Substitutions in a minibinder against a bacterial regulatory domain protein

The target was a bacterial regulatory domain protein with this sequence: MPGEVQPVDVDVDEIVRKVYLKAIDVVGGLRRLVEYRNLTWVPSLIEASYIVVLHELYNKTADEIAEFLGISSSTVYNVLRADTEKVLEKLEEERQEKDLRTHVAGGIAKLAFHELLKSGEIEKL

The starting design, a 63-residue minibinder and the first parent, was: MSREEEDAKLEIIFILYVIMENGGSAEEVVRALEALAERVKGNPEVRKMVEDFIKLFKKAYGQ

A model of the two together, with the target as the first chain:
Amino acid sequence: MPGEVQPVDVDVDEIVRKVYLKAIDVVGGLRRLVEYRNLTWVPSLIEASYIVVLHELYNKTADEIAEFLGISSSTVYNVLRADTEKVLEKLEEERQEKDLRTHVAGGIAKLAFHELLKSGEIEKL
Amino acid sequence: MSREEEDAKLEIIFILYVIMENGGSAEEVVRALEALAERVKGNPEVRKMVEDFIKLFKKAYGQ
Repeated sequence: MPGEVQPVDVDVDEIVRKVYLKAIDVVGGLRRLVEYRNLTWVPSLIEASYIVVLHELYNKTADEIAEFLGISSSTVYNVLRADTEKVLEKLEEERQEKDLRTHVAGGIAKLAFHELLKSGEIEKL
Repeated sequence: MSREEEDAKLEIIFILYVIMENGGSAEEVVRALEALAERVKGNPEVRKMVEDFIKLFKKAYGQ
């Protein structure tokens, strides 16, 4: 039974950590964390990164993602329908708001995901 | 980016978030980051990254 080398599957958490770290770079890096002084977007970007990865690489539906993560389906839908156009401009307009809105978080996570695909740092399963 | 560098970056983000979101002070953030720098001293590149962020944070928060 043992003795065969098993293929190493890419863990969803490992892909998400790559997407999240790229998302931080997209918004301007760790310096932006200090400059924004509004940290509620930190958990929002983590959540958006999971949603994008589960949908785009693991082919999960919004309802499956919501159940898996223990969040509302409307949150998942808002992330998945987020537009990437002008998202960094939208982020600057909202920097003084209490919360990072889900369509901005979704847009950033999508940009990060697509950049990693283009660079080959992640691959379609 | 090395795995050790990624881990340190994530820990910087969570130290900042956890302390500041729970009403902590800039001084508490600096102490936690300095402890991180000590924990990663075996990797000079990662330690430098943490120390550079400490300087940035101190400048921005008037420490």

All structures and binding effects are computed estimates that only experiments could confirm.

Round 1 tested I13V, in the binder's first helix, where isoleucine contacted target I24, L30, L33 and V42. When it was introduced, predicted binding declined. Valine kept I24 and L33 but lost L30 and V42, suggesting that it was too short to span this hydrophobic patch.

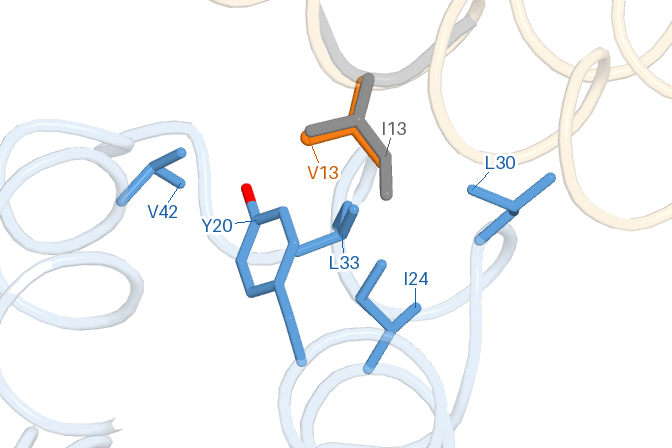
I13V beside target I24, L30, L33 and V42, with the old side chain gray, the new one orange and target residues blue. The close-ups each come from a single predicted structure, whose polar contacts are dashed; the discussion ignores those that don't recur across predictions.

Round 2 combined Y17F+F57M. Binder Y17 lay against target L39, V42 and P43, while F57, in the third helix, only grazed target V34. The variant's predicted affinity was far lower than the parent's. No reliable complex emerged, and the effect of removing the tyrosine hydroxyl could not be separated from that of removing the F57 ring.

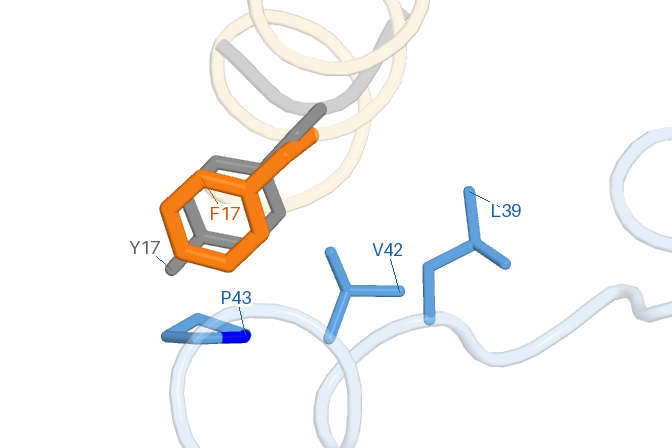
Y17F beside target L39, V42 and P43.

Round 3 tested R3N+K9L in the first helix. Binder R3 formed a salt bridge with target E14 and lay against the like-charged R17; K9 paired with target D25 and touched L21 and L30. With both introduced, the prediction was much looser binding. The binder could not be placed with confidence, possibly because neither replacement could form a salt bridge.

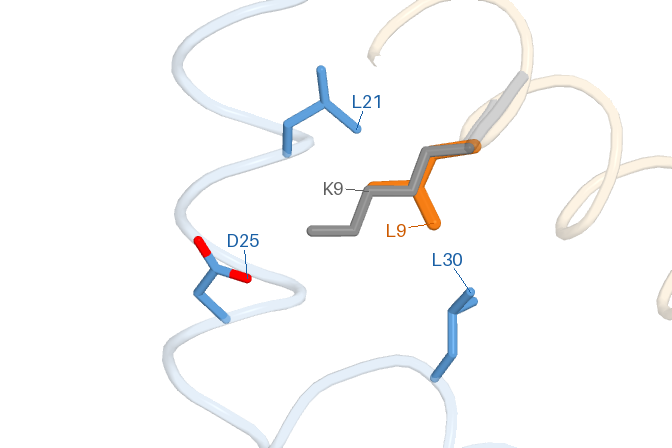
K9L beside target L21, D25 and L30.

Round 4 placed F57R at the marginal contact with target V34. Following this substitution, the modelled complex was less stable. Arginine found no lasting partner, binder A60 lost its backbone hydrogen bond to target R37, and binder Y61 left target V34. The phenylalanine may have helped position the end of the third helix.

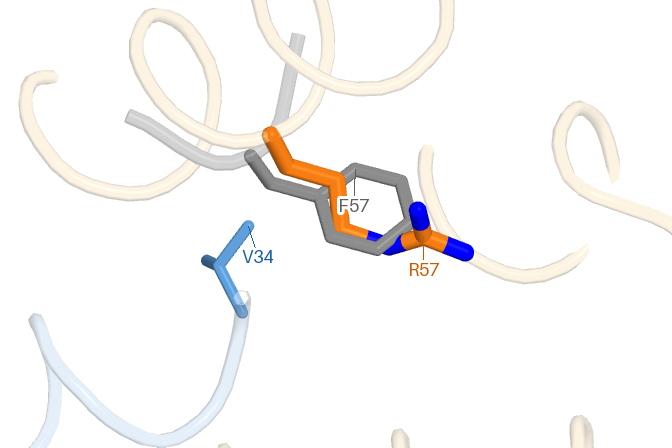
F57R beside target V34.

Round 5 tested I13M at the patch formed by target I24, L30, L33 and V42. When methionine was introduced, predicted binding fell sharply. No dependable binding arrangement was found. Hydrophobicity alone was apparently insufficient, and the branched shape of isoleucine may have mattered as well.

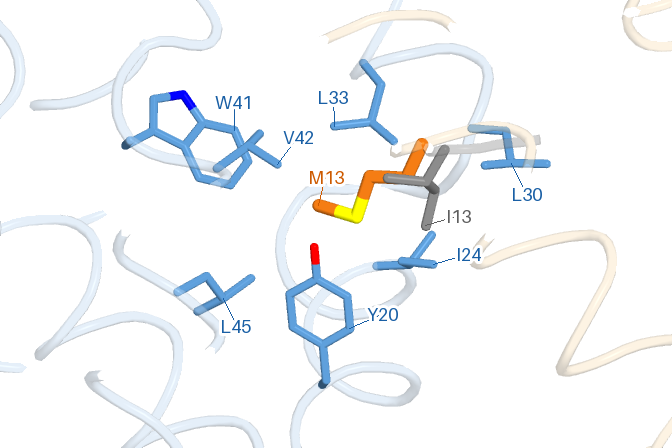
I13M beside target I24, L30, L33 and V42.

Round 6 combined V30T+A60R. Binder V30, in the second helix, had no persistent target contact, and A60 made the backbone hydrogen bond to target R37. This variant had far lower predicted affinity than the parent. Its placement was too uncertain for contacts to explain the loss.

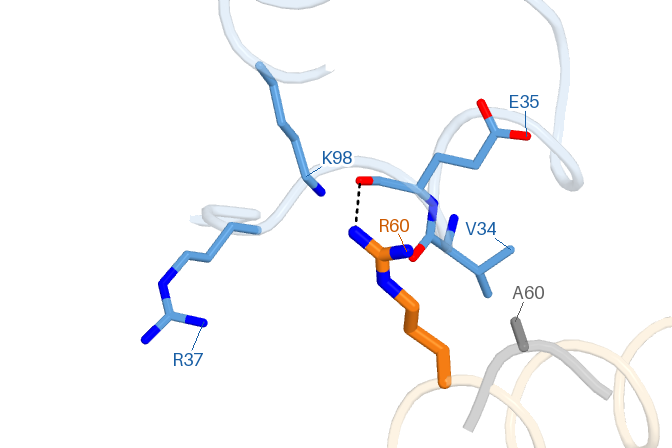
A60R beside target V34, E35, R37 and K98.

Round 7 tested A60R alone, again replacing the alanine bonded to target R37. The prediction was looser binding. Arginine touched target V34 and hydrogen-bonded to its backbone, and binder E21 bonded to the backbone of target L39. However, binder I13 lost target V42 and binder Y61 lost target R37. A positive charge near R37 may have been unfavorable. The steeper drop in round 6 suggested an added cost from V30T.

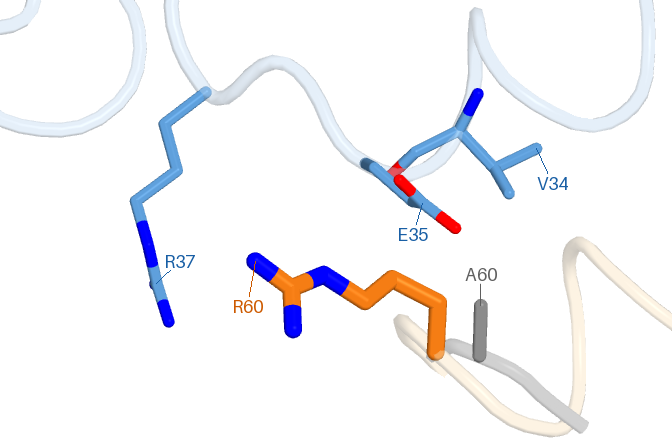
A60R beside target V34, E35 and R37.

Round 8 tested I12L+I13F. Both binder isoleucines touched target L30, and I13 also reached I24, L33 and V42. Following the pair, the complex was predicted to be much less stable. No trustworthy model resulted. Phenylalanine might have crowded the patch, although its effect was not isolated.

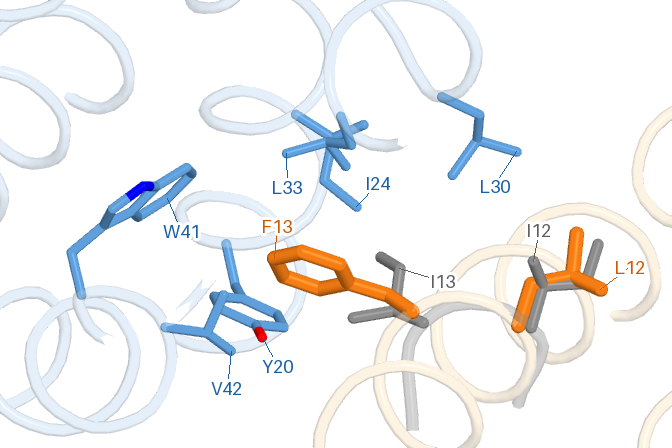
I12L+I13F beside target I24, L30, L33 and V42.

Round 9 made I12P, replacing a contact with target L30. When proline was introduced, predicted binding declined steeply. The complex could not be modelled reliably. Proline lacks a backbone amide hydrogen and may have distorted the first helix.

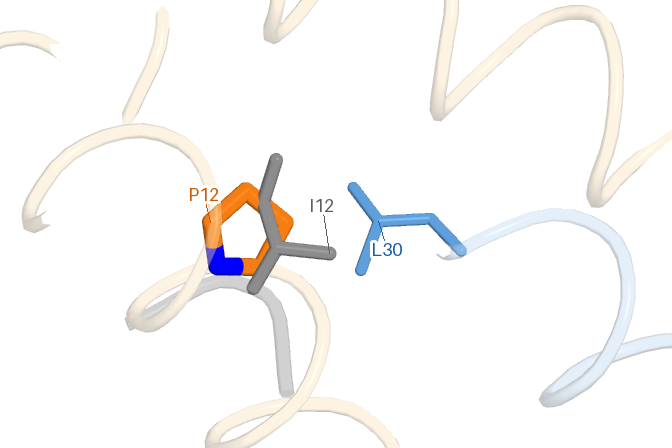
I12P, laid onto the parent's pose, beside target L30.

Round 10 tested R3D, reversing the charge of the binder residue that paired with target E14 and lay against R17. The variant's computed affinity was far below the parent's. No credible placement was obtained. Aspartate could have complemented R17, but losing the E14 salt bridge probably mattered more, consistent with round 3.

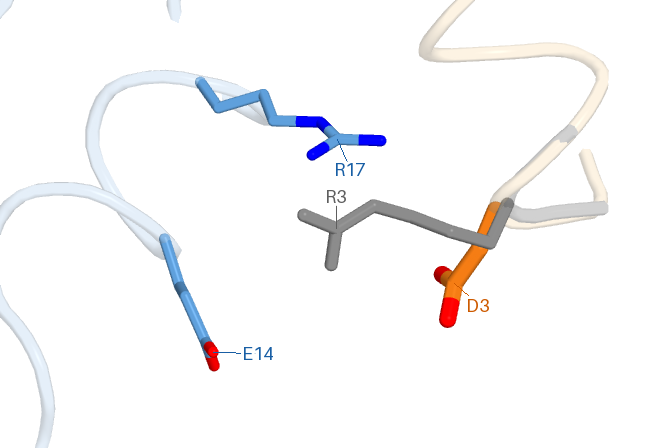
R3D beside target E14 and R17.

Round 11 tested M20R in the first helix, where methionine touched L39 in a target loop. With arginine introduced, the prediction was tighter binding. It kept L39 and hydrogen-bonded to the backbone of target Y36 and R37. Binder L56 and A60 gained target V34, while I13 lost target V42 and both A60 and Y61 lost target R37. Arginine probably suited the loop because its aliphatic stem could cover leucine while its tip reached backbone carbonyls. This variant became the parent.

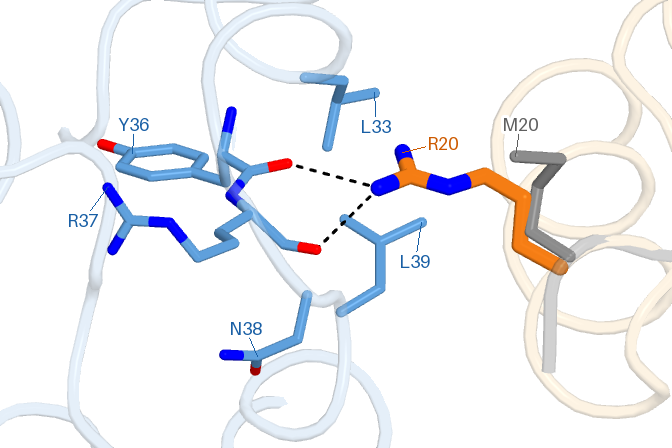
M20R beside target Y36, R37, N38 and L39.

Round 12 combined V46A+A60Y in the third helix. Binder V46 had no lasting target contact, and A60 now touched target V34. Following these substitutions, the modelled complex was far more stable. Tyrosine lay against target V34 and E35, whereas A46 stayed off the interface. Binder M49 gained target L30, I13 regained target V42, and R3 added a backbone hydrogen bond to target R17. The ring plausibly covered more surface, but neither substitution was tested alone. Both were carried forward.

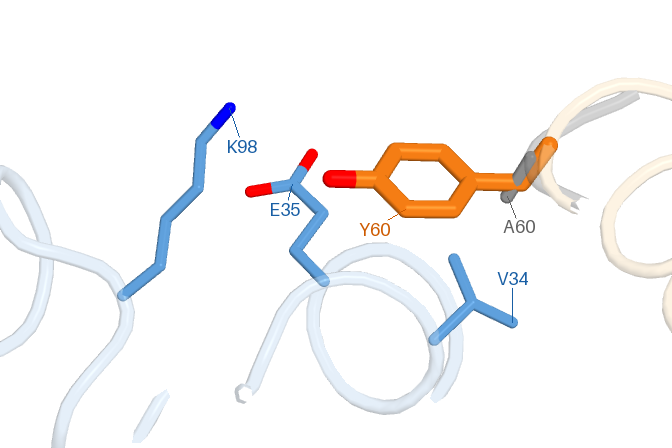
A60Y beside target V34, E35 and K98.

Round 13 tested I13P, where the parent's isoleucine contacted target I24, L33 and V42. When it was introduced, predicted binding declined. Proline kept L33 and V42 but lost I24, which binder K9 picked up, while binder F14 gained target Y20 and V42. These shifts apparently did not offset a smaller side chain and likely helix strain.

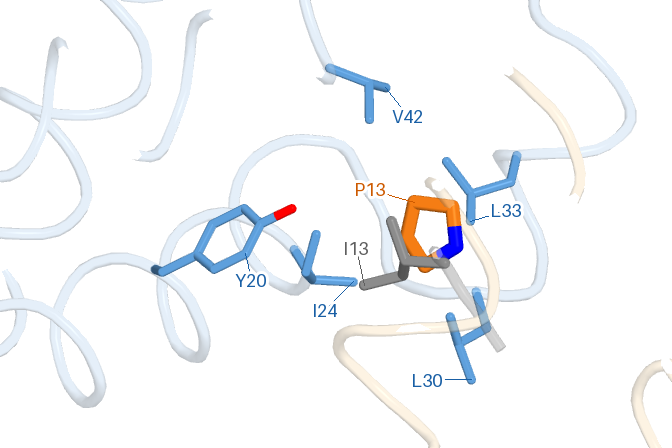
I13P beside target Y20, I24, L33 and V42.

Round 14 combined E28D+Y60K. Binder E28, in the second helix, had no stable target contact, while Y60 covered target V34 and E35. The variant had lower predicted affinity than the parent. D28 remained off the interface, and K60 gave up the tyrosine's contacts and sat near the like-charged target K98. Binder F53 lost target L33 and F57 lost target V34. As in round 7, a positive charge at position 60 appeared unsuitable, though E28D may have contributed.

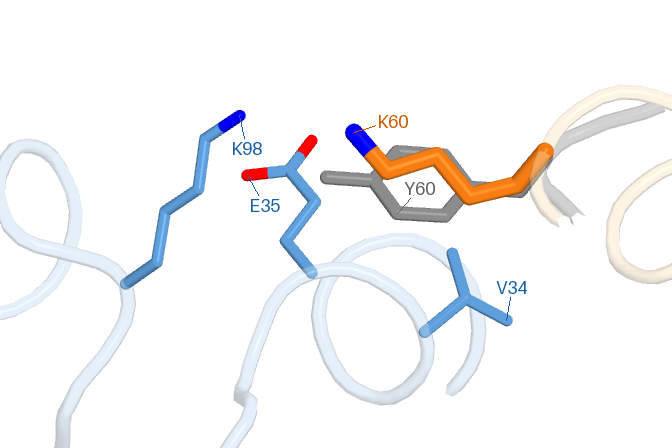
Y60K beside target V34, E35 and K98.

Round 15 tested Y17I+E21H. Binder Y17 rested on target L39 and P43, and E21 only brushed target T40. With both introduced, much looser binding was expected. Isoleucine touched target V42 instead, and histidine remained marginal at T40. Binder R20 lost its bond to target R37, I13 lost target V42, and F53 lost target L33. Removing the tyrosine may have loosened the hold on the loop, but E21H could not be excluded as a cause.

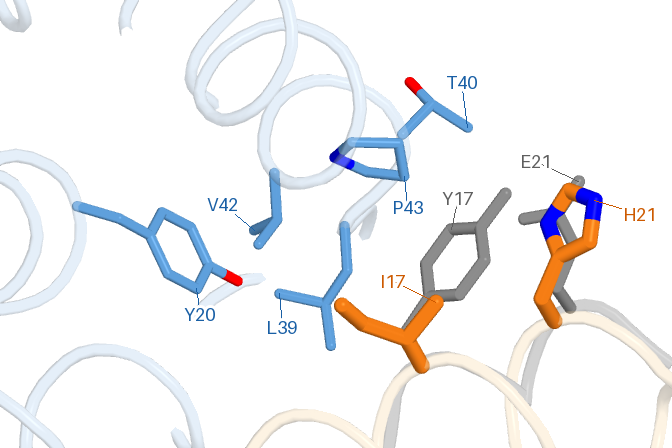
Y17I+E21H beside target L39, T40, V42 and P43.

Round 16 combined I13V+R20V. Binder I13 touched target I24, L33 and V42, and R20 engaged target Y36, R37 and L39. Following the pair, the computed complex was much less stable. V13 lost V42, V20 made no sustained target contact, and binder L16 and F53 both left target L33. Since I13V alone had cost less in an earlier parent, losing the arginine probably added to the decline.

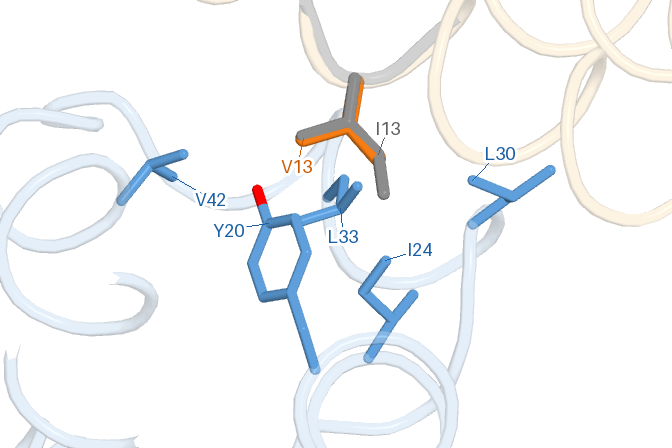
I13V beside target I24, L30, L33 and V42.

Round 17 tested F57Y+Y61Q. Binder F57 touched target V34, and Y61 hydrogen-bonded to that residue's backbone. When both were introduced, predicted binding held roughly steady. Y57 kept the V34 contact, while Q61 had no consistent partner. The hydrogen bond may have been dispensable, or the two effects may have cancelled. The parent was retained.

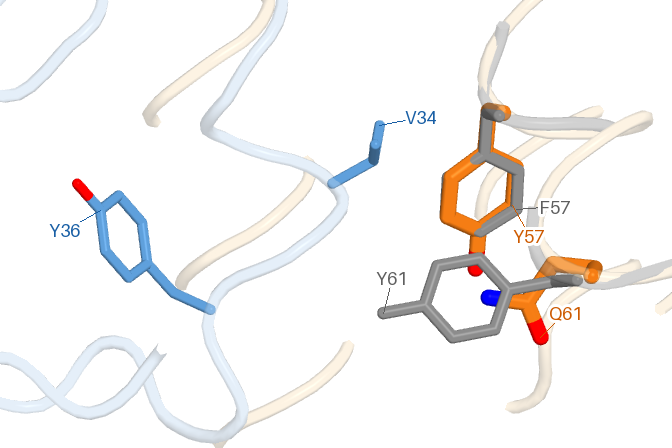
F57Y+Y61Q beside target V34 and Y36.

The best design was the round 12 variant, carrying M20R+V46A+A60Y, with a confidently modelled interface and far stronger predicted binding than the start: MSREEEDAKLEIIFILYVIRENGGSAEEVVRALEALAERVKGNPEARKMVEDFIKLFKKYYGQ

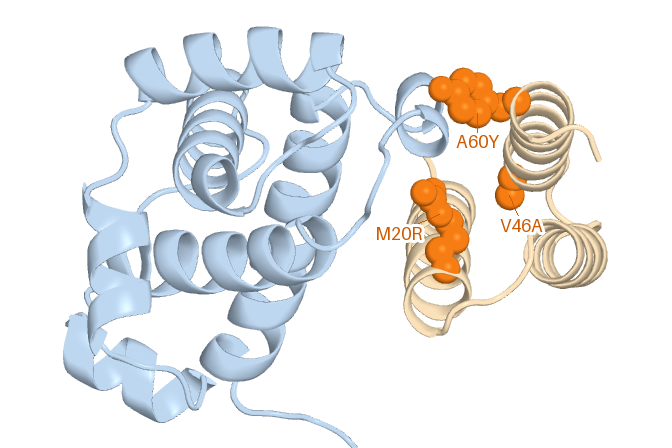
The final complex, with the target pale blue, the binder pale orange and side chains differing from the start as orange spheres.

Overall, the predictions favored a hydrophobic center with polar anchors at its edges. Binder position 13 was best served by isoleucine against target I24, L33 and V42, flanked by L10, I12 and L16. At one edge, binder R3 paired with target E14, E6 and D7 with target R17, and K9 with target D25. At the target loop, the models favored arginine at binder position 20 for backbone hydrogen bonds and, less certainly, tyrosine at 17 over L39. Binder F53, L56 and aromatic residues at 57 and 60 covered target V34, although the benefit of Y60 was seen only alongside V46A. The predictions argued against reshaping position 13, placing proline at 12 or 13, reversing the charge at 3, and adding positive charge at 57 or 60.